Side-chain swaps in a minibinder against a bacterial BLUF domain

The target is a BLUF domain-containing protein from a Comamonadaceae bacterium.

Target sequence: MIRIIYASTSAEPIMPSLRDILLAADAKNQRLGITGALCHLNGEFVQYLEGPTFAVEDLFKLIAKDPRHTDVKLIERVKIETRYFSRWAMALVTWNDQTKAIFRAFTKSEDLDVHRLDEKSAADFFEALARSDNWHEVPKTSTGAS

Starting binder: SNDKIEILLEKMNEETGFSLLIVKVSPKRAKRVKERLKELLESRGIDYKINYDDVNRYLVVAFRIKDDSIVKDIEDLIKSLQ

Predicted starting complex, target first:
Amino acid sequence: MIRIIYASTSAEPIMPSLRDILLAADAKNQRLGITGALCHLNGEFVQYLEGPTFAVEDLFKLIAKDPRHTDVKLIERVKIETRYFSRWAMALVTWNDQTKAIFRAFTKSEDLDVHRLDEKSAADFFEALARSDNWHEVPKTSTGAS
Amino acid sequence: SNDKIEILLEKMNEETGFSLLIVKVSPKRAKRVKERLKELLESRGIDYKINYDDVNRYLVVAFRIKDDSIVKDIEDLIKSLQ
């Protein structure tokens, strides 16, 4: 298995983009055996994807071509033995006081700027979040394939 | 527009009843909206998980339902709190 962590910028109005990303990622990830988490902050997205090597790599290629995202930046790509997210498809991270404290601890900065996540800090941040209650699994749609 | 309470997402898995609600709401209003949603869900015996994202101004509620009547009641509650 591999994981990737990438950052991107929404090319569209934030609300439609978030909804569309959650719905599209959930359906696709479910079919491919991909699990992960999505962080949204100030029009920036950071996504953690884990699963079968081919599935994750192919999904990232599709994301990199998607016109709804700009400035796609790969932060980490590594082999893994175990998953951090046990629930299906997509987890949505919530920015409460605990999430901010976790983020600041790993980025060594008071700024809530997702571009401060690097190869070392990004995985540790998502691992810490996975152990917290500061995320929500996105429910599958009953016909959710895309 | 920036102080409105708006339902951004209502998503339900019809097989499991697992549901997610995302409501845009200002920090000023979030505590009351959160408390009213908790009261509604608890009155129906519905287990839930709720978090407020004060950066994106999202109240995020996960819950499990057995029928759709709670969805209408949530929508009516949100409308009444405007």
């Amino acid at each position: 298995m591999i994981r990737i962590i990438y950052a991107s910028t929404s090319a569209e109005p934030i609300m439609p983009s978030l909804r569309d990303i959650l719905l599209a990622a959930d359906a696709k990830n479910q079919r491919l055996g991909i699990t992960g988490a999505l962080c949204h902050l100030n029009g920036e997205f950071v996504q953690y994807l884990e699963g079968p090597t081919f599935a994750v790599e192919d999904l990232f290629k599709l994301i990199a071509k998607d016109p709804r995202h700009t400035d796609v930046k790969l932060i980490e790509r590594v082999k893994i033995e175990t998953r951090y997210f046990s629930r299906w498809a997509m987890a949505l991270v919530t920015w409460n006081d605990q999430t901010k404290a976790i983020f600041r601890a790993f980025t060594k900065s008071e700024d809530l700027d997702v571009h401060r996540l690097d190869e070392k800090s990004a995985a540790d941040f998502f691992e810490a979040l996975a152990r917290s209650d500061n995320w929500h699994e996105v429910p599958k749609t009953s016909t959710g394939a895309s | 527009s920036n102080d409105k309470i708006e339902i951004l997402l209502e998503k339900m898995n019809e097989e499991t009843g697992f549901s997610l609600l995302i409501v845009k709401v200002s920090p000023k209003r979030a505590k009351r909206v959160k408390e009213r949603l908790k009261e509604l869900l608890e009155s129906r015996g519905i287990d839930y998980k709720i978090n407020y994202d004060d950066v994106n101004r999202y109240l995020v509620v996960a819950f499990r339902i057995k029928d759709d009547s709670i969805v209408k009641d949530i929508e009516d509650l949100i409308k009444s709190l405007q």

All structures and binding outcomes described here are computed predictions, and none has been measured.

The first mutant combines p.Ser19Asn, p.Leu20Asp and p.Ala62Arg. Binder Leu20 rests on target His136, Val138 and Pro139, whereas Ser19 and Ala62 only graze the target. This variant is predicted to engage the target far less strongly than the starting design. The binder shifts, with Asp20 hydrogen-bonding to target His136 and Arg62 forming a salt bridge with target Glu137. These polar contacts probably cannot replace the leucine's nonpolar packing.

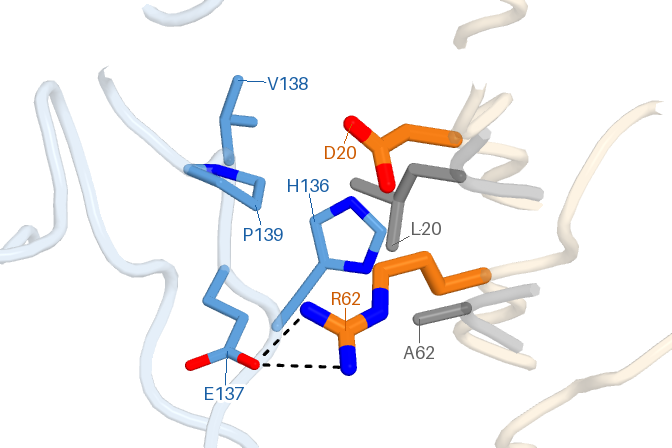
Swaps p.Leu20Asp and p.Ala62Arg near target His136 to Pro139, with old side chains gray, new ones orange and target residues blue. Here and below, any dashes link polar atoms that lie close in one sampled model; a bond that most other predictions lack is treated as absent in the text.

The next mutant carries p.Asn13Asp, p.Arg57Tyr and p.Ala62Ser. Binder Asn13 brushes target Pro139 and Lys140, Ala62 brushes target His136, and Arg57 has no steady partner. Per the model, the set probably enhances recognition, and it becomes the current lead. Binder Asp13 lies against target Lys140, Ser62 hydrogen-bonds to target His136, and Tyr57 remains unengaged. Complementary charge and the small hydroxyl may both help, although neither is isolated.

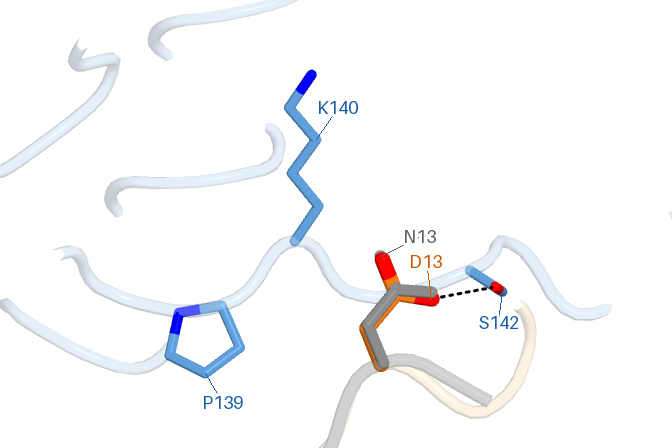
Swap p.Asn13Asp beside target Pro139, Lys140 and Ser142.

Swaps p.Leu8Gln, p.Asp53Trp and p.Tyr58Leu alter three binder strands. Leu8 contacts target Met15, Tyr58 meets target Leu18 and His40, and Asp53 lies on target Thr94 and Trp95, hydrogen-bonding to the latter's backbone. The predicted consequence for complex formation is a large loss. No reliable pose emerges, so the cause is uncertain, but tryptophan may be too bulky for the aspartate's place.

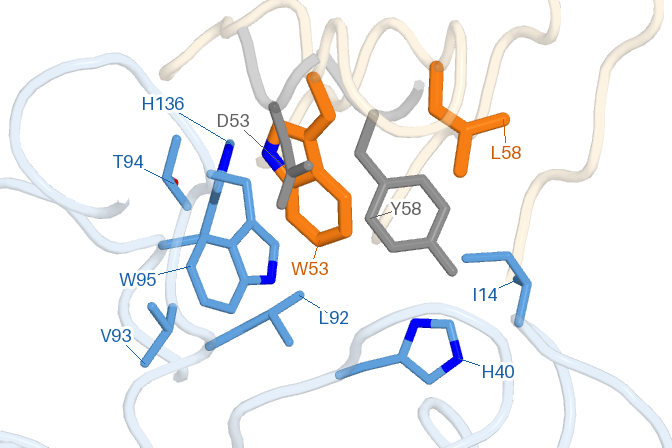
Swaps p.Asp53Trp and p.Tyr58Leu near target His40, Thr94 and Trp95.

On its own, p.Phe18His replaces a binder ring that sits against target Glu137 and Pro139. It raises predicted affinity and joins the current lead. Histidine keeps the same partners, so contacts do not explain the gain, though a more polar ring may suit the neighboring glutamate.

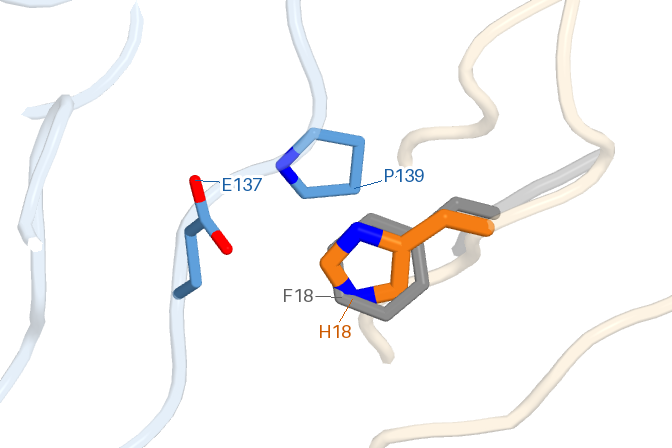
Swap p.Phe18His beside target Glu137 and Pro139.

Swap p.Tyr58Trp enlarges a binder residue that touches target Leu18 and hydrogen-bonds to target His40. It renders the binder neither more nor less potent in the prediction and is not retained. The indole lies against target His40 and Leu92, apparently an even exchange for the tyrosine's contacts.

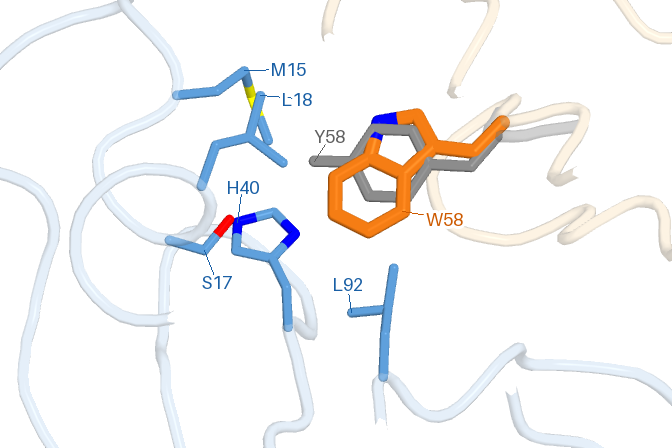
Swap p.Tyr58Trp among target Leu18, His40 and Leu92.

Another mutant joins p.Asp13Gly, p.Asn51Asp and p.Val55Glu. Binder Asp13 now only skims the target, Asn51 hydrogen-bonds to target His136 and the Asp133 backbone, and Val55 rests on target Leu41 and Trp95. The variant is expected to bind less strongly than the current lead. Binder Asp51 turns to target Thr94 and Asn96, and Glu55 gains a salt bridge to target Lys100. A charge beside nonpolar residues, or glycine's flexibility in a strand, may outweigh that bridge.

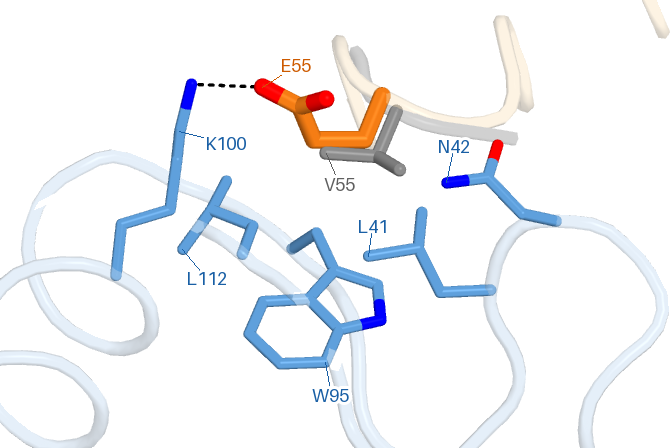
Swap p.Val55Glu near target Leu41, Trp95 and Lys100.

Swap p.Asn51Asp returns with p.Arg44Lys and p.Asp47Glu, at two binder positions lacking steady target contacts. According to the model, recognition probably stays intact, and the current lead stands. Binder Asp51 again hydrogen-bonds to target Thr94 and Asn96. This alternative network seems adequate, which points to the other swaps in the previous mutant.

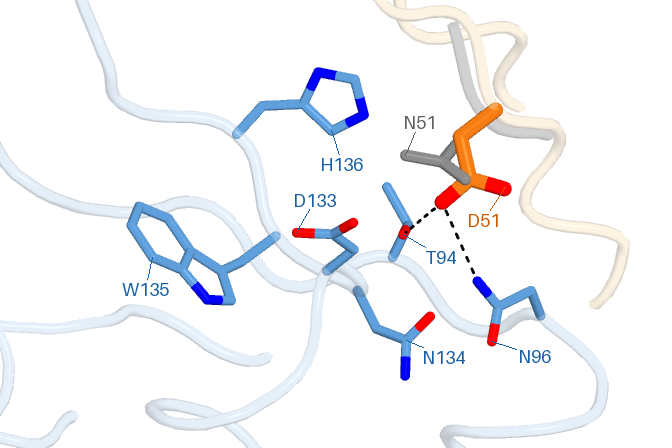
Swap p.Asn51Asp near target Thr94, Asn96, Asp133 and His136.

The set p.Glu15Asp, p.Asp53Thr and p.Asp54Ala changes the unengaged binder Glu15 and both aspartates beside target Trp95. Binder Asp54 pairs with that residue backbone to backbone and forms a salt bridge with target Lys100. Complex formation suffers a large predicted loss, with no dependable pose. Alanine cannot keep the salt bridge, and the two aspartates may also hold the binder's turn in register.

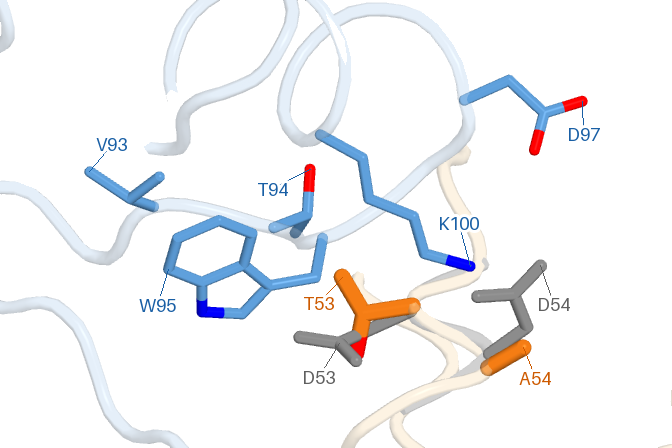
Swaps p.Asp53Thr and p.Asp54Ala, laid onto the earlier pose, near target Trp95, Asp97 and Lys100.

Swap p.Lys11Ile removes a binder lysine that lies on target Leu23, Val138 and Pro139, pairs with target Asp26, and hydrogen-bonds to target Pro139, Lys140 and Thr141. Predicted affinity is about unchanged, and the swap is set aside. Isoleucine keeps only the packing on target Leu23 and Pro139, suggesting that the lysine's polar bonds add little net benefit.

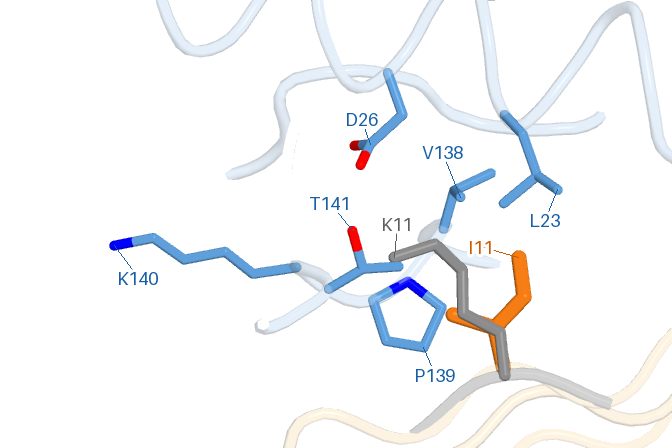
Swap p.Lys11Ile near target Leu23, Asp26 and Pro139.

Swaps p.Leu9Phe, p.Met12Arg and p.Asp54Asn come together. Binder Leu9 touches target Leu23, Met12 grazes target Pro139 and Lys140, and Asp54 holds target Trp95 and Lys100. They render the modelled binder far less potent. Binder Phe9 lands on target Arg131 and Ser132, while Arg12 and Asn54 have no stable partners. The extra bulk at position 9 or the lost charge at 54 may have displaced the binder.

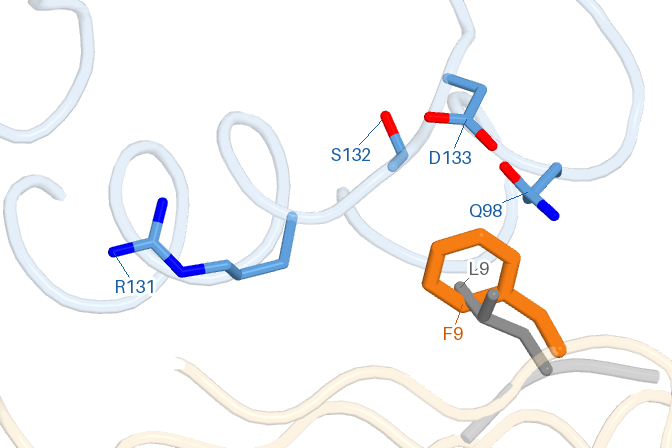
Swap p.Leu9Phe, with the old binder laid onto the new pose, near target Arg131 and Ser132.

The mutant with p.Met12Gln, p.Asn51Phe and p.Val55Ile changes the binder's peripheral Met12, hydrogen-bonding Asn51, and Val55 on target Leu41 and Trp95. It is predicted to engage the target much less strongly than the current lead. Binder Phe51 covers target Thr94, Asp133 and His136, and Ile55 additionally reaches target Lys100 and Leu112. A plausible cause is that the ring buries polar groups without bonding to them.

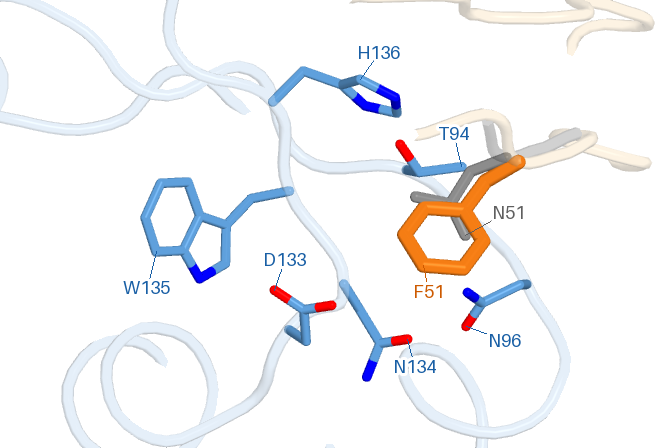
Swap p.Asn51Phe near target Thr94, Asp133 and His136.

Taken alone, p.Met12Arg alters the binder's glancing contact with target Pro139 and Lys140. Per the model, it probably leaves recognition intact, and it is not kept. Arginine is equally peripheral, so it is unlikely by itself to explain the earlier loss alongside p.Leu9Phe and p.Asp54Asn.

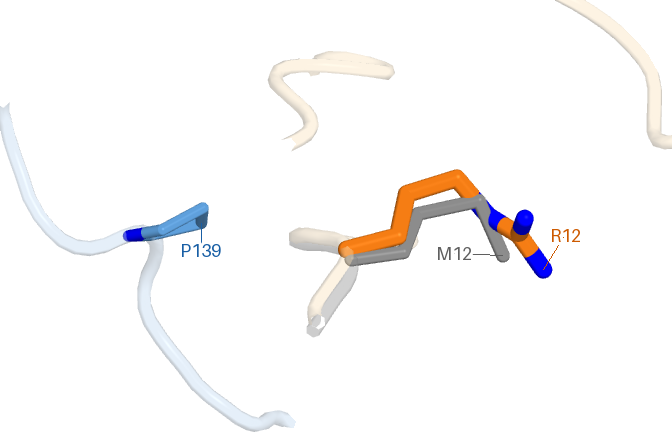
Swap p.Met12Arg beside target Pro139.

Swaps p.Glu14Pro, p.Ser19Glu and p.Leu20Met follow. Binder Glu14 touches target Ser142, Ser19 skims target Pro139, and Leu20 spans target His136, Val138 and Pro139. The computed consequence is no real difference, leaving the current lead in place. Binder Pro14 and Glu19 keep similar contacts, and Met20 still covers target Val138 and Pro139. Unlike aspartate, methionine presumably preserves the nonpolar surface needed here.

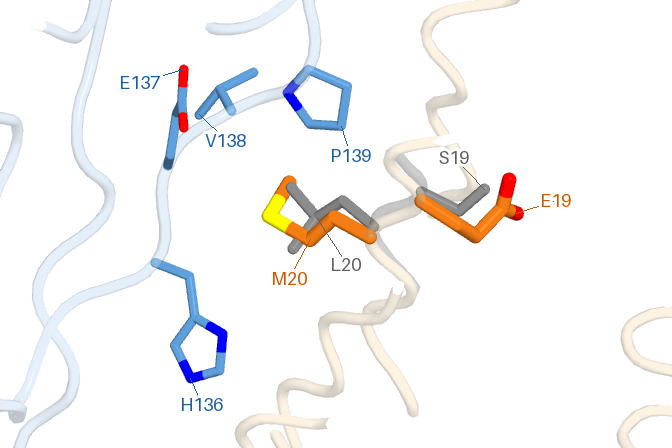
Swaps p.Leu20Met and p.Ser19Glu near target His136 to Pro139.

Swap p.Ser19Glu is also paired with p.Val55Tyr and p.Tyr58Glu, where binder Val55 meets target Leu41 and Trp95, and Tyr58 meets target Leu18 and His40. The combination lowers predicted affinity. Binder Tyr55 spreads to target Asn42, Lys100 and Leu112, while Glu58 bonds to target His40 but leaves target Leu18. Since Glu19 was tolerated before, the lost ring at 58 or added bulk at 55 is the likelier cause.

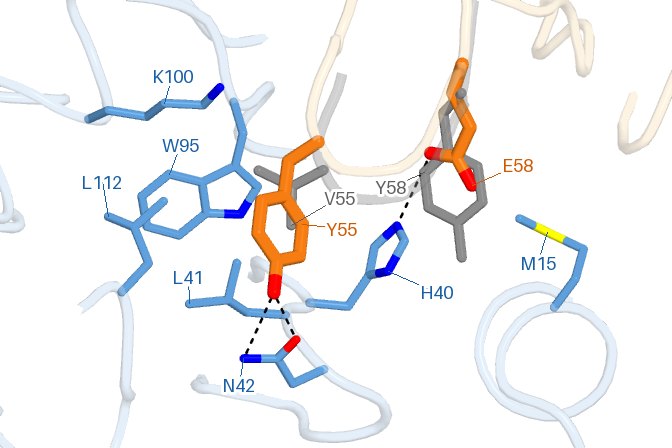
Swaps p.Val55Tyr and p.Tyr58Glu near target His40, Leu41, Asn42 and Trp95.

A further mutant unites p.Leu9Thr, p.Lys11Ile and p.Tyr58Trp. Binder Leu9 and Lys11 share target Leu23, and Tyr58 touches target Leu18 and His40. These swaps render the binder more potent in the model, and all enter the current lead. Binder Thr9 and Ile11 settle against target Arg19, which also hydrogen-bonds to the backbone of binder Glu10, and Trp58 covers target Leu18, His40 and Leu92. As the latter two swaps were neutral singly, the smaller threonine or the combination may seat the binder better against this target helix.

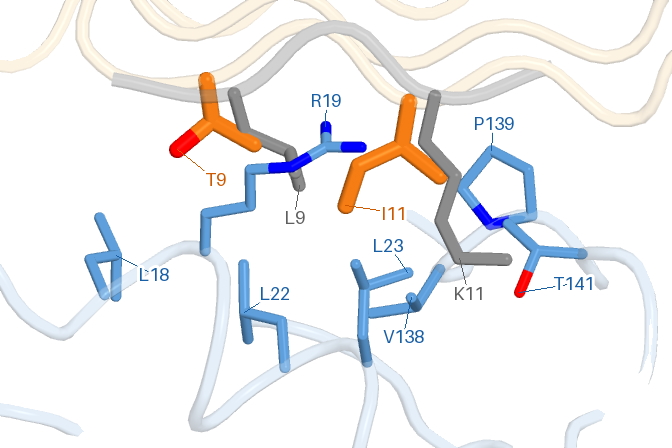
Swaps p.Lys11Ile and p.Leu9Thr near target Arg19, Leu23 and Pro139.

Swap p.Lys49Ile replaces a binder lysine that lies on target His136 and hydrogen-bonds to the backbone of target Trp135. The variant is expected to bind less strongly than the current lead. Isoleucine keeps the packing but cannot form the bond, and binder Thr9 and Glu10 lose target Arg19. The lysine probably helps fix the binder's orientation.

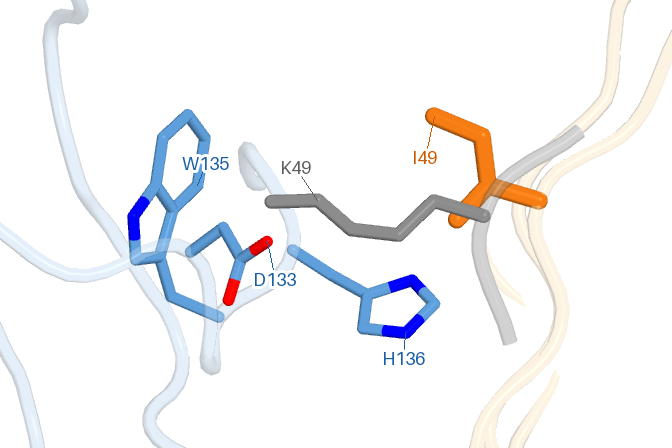
Swap p.Lys49Ile near target Asp133, Trp135 and His136.

Swaps p.Asp53Phe, p.Trp58Tyr and p.Val60Tyr affect binder Asp53 on target Thr94 and Trp95, Trp58 on target Leu18, His40 and Leu92, and Val60 on target Thr94 and His136. The model indicates severely impaired recognition and gives no trustworthy pose. Tyrosine served at 58 before, so crowding around target Thr94 by the other two rings is the more plausible reason.

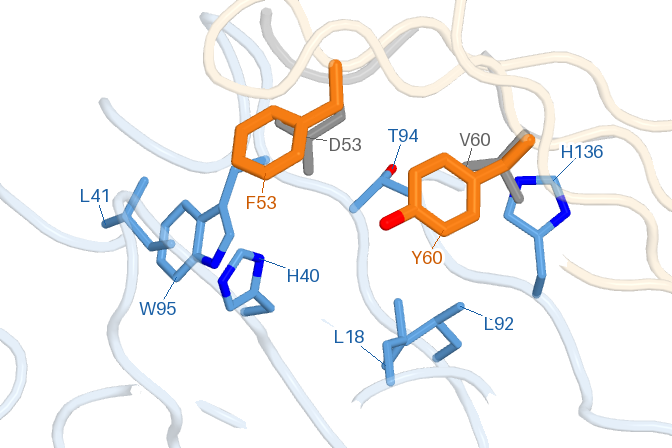
Swaps p.Asp53Phe and p.Val60Tyr near target Thr94, Trp95 and His136.

The best design overall carries p.Leu9Thr, p.Lys11Ile, p.Asn13Asp, p.Phe18His, p.Arg57Tyr, p.Tyr58Trp and p.Ala62Ser. It is predicted to bind far better than the starting design, with a confidently modelled interface.

Final binder: SNDKIEILTEIMDEETGHSLLIVKVSPKRAKRVKERLKELLESRGIDYKINYDDVNYWLVVSFRIKDDSIVKDIEDLIKSLQ

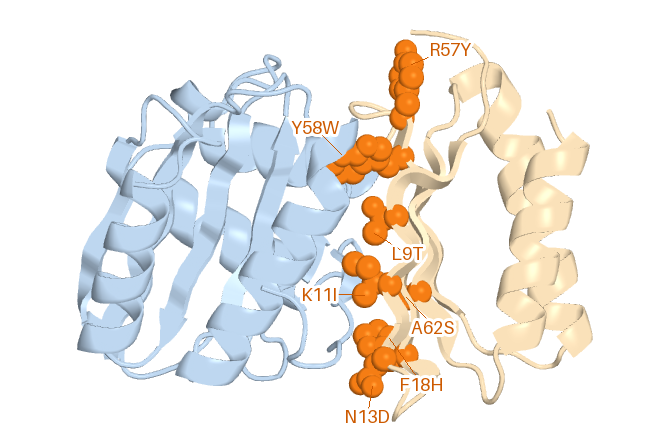
The final complex, with the target pale blue, the binder pale orange and side chains that differ from the start as orange spheres.

The predictions favor a binder that keeps Asp53 and Asp54 against target Thr94, Trp95 and Lys100, flanked by compact valines at 55 and 60. Every mutant altering these four positions loses predicted binding, although always alongside other swaps. Around target residues 133 to 136, the model prefers lysine at binder position 49, asparagine or aspartate at 51, and perhaps serine at 62. Target residues 137 to 139 suit histidine at binder position 18 and leucine or methionine at 20. Target Leu18 and His40 favor an aromatic ring at binder position 58, with tryptophan doing best alongside Thr9 and Ile11 on the target's Arg19 helix. The predictions argue against large rings at binder positions 51, 53 and 60, and against trading nonpolar packing for acidic side chains at 20, 55 or 58.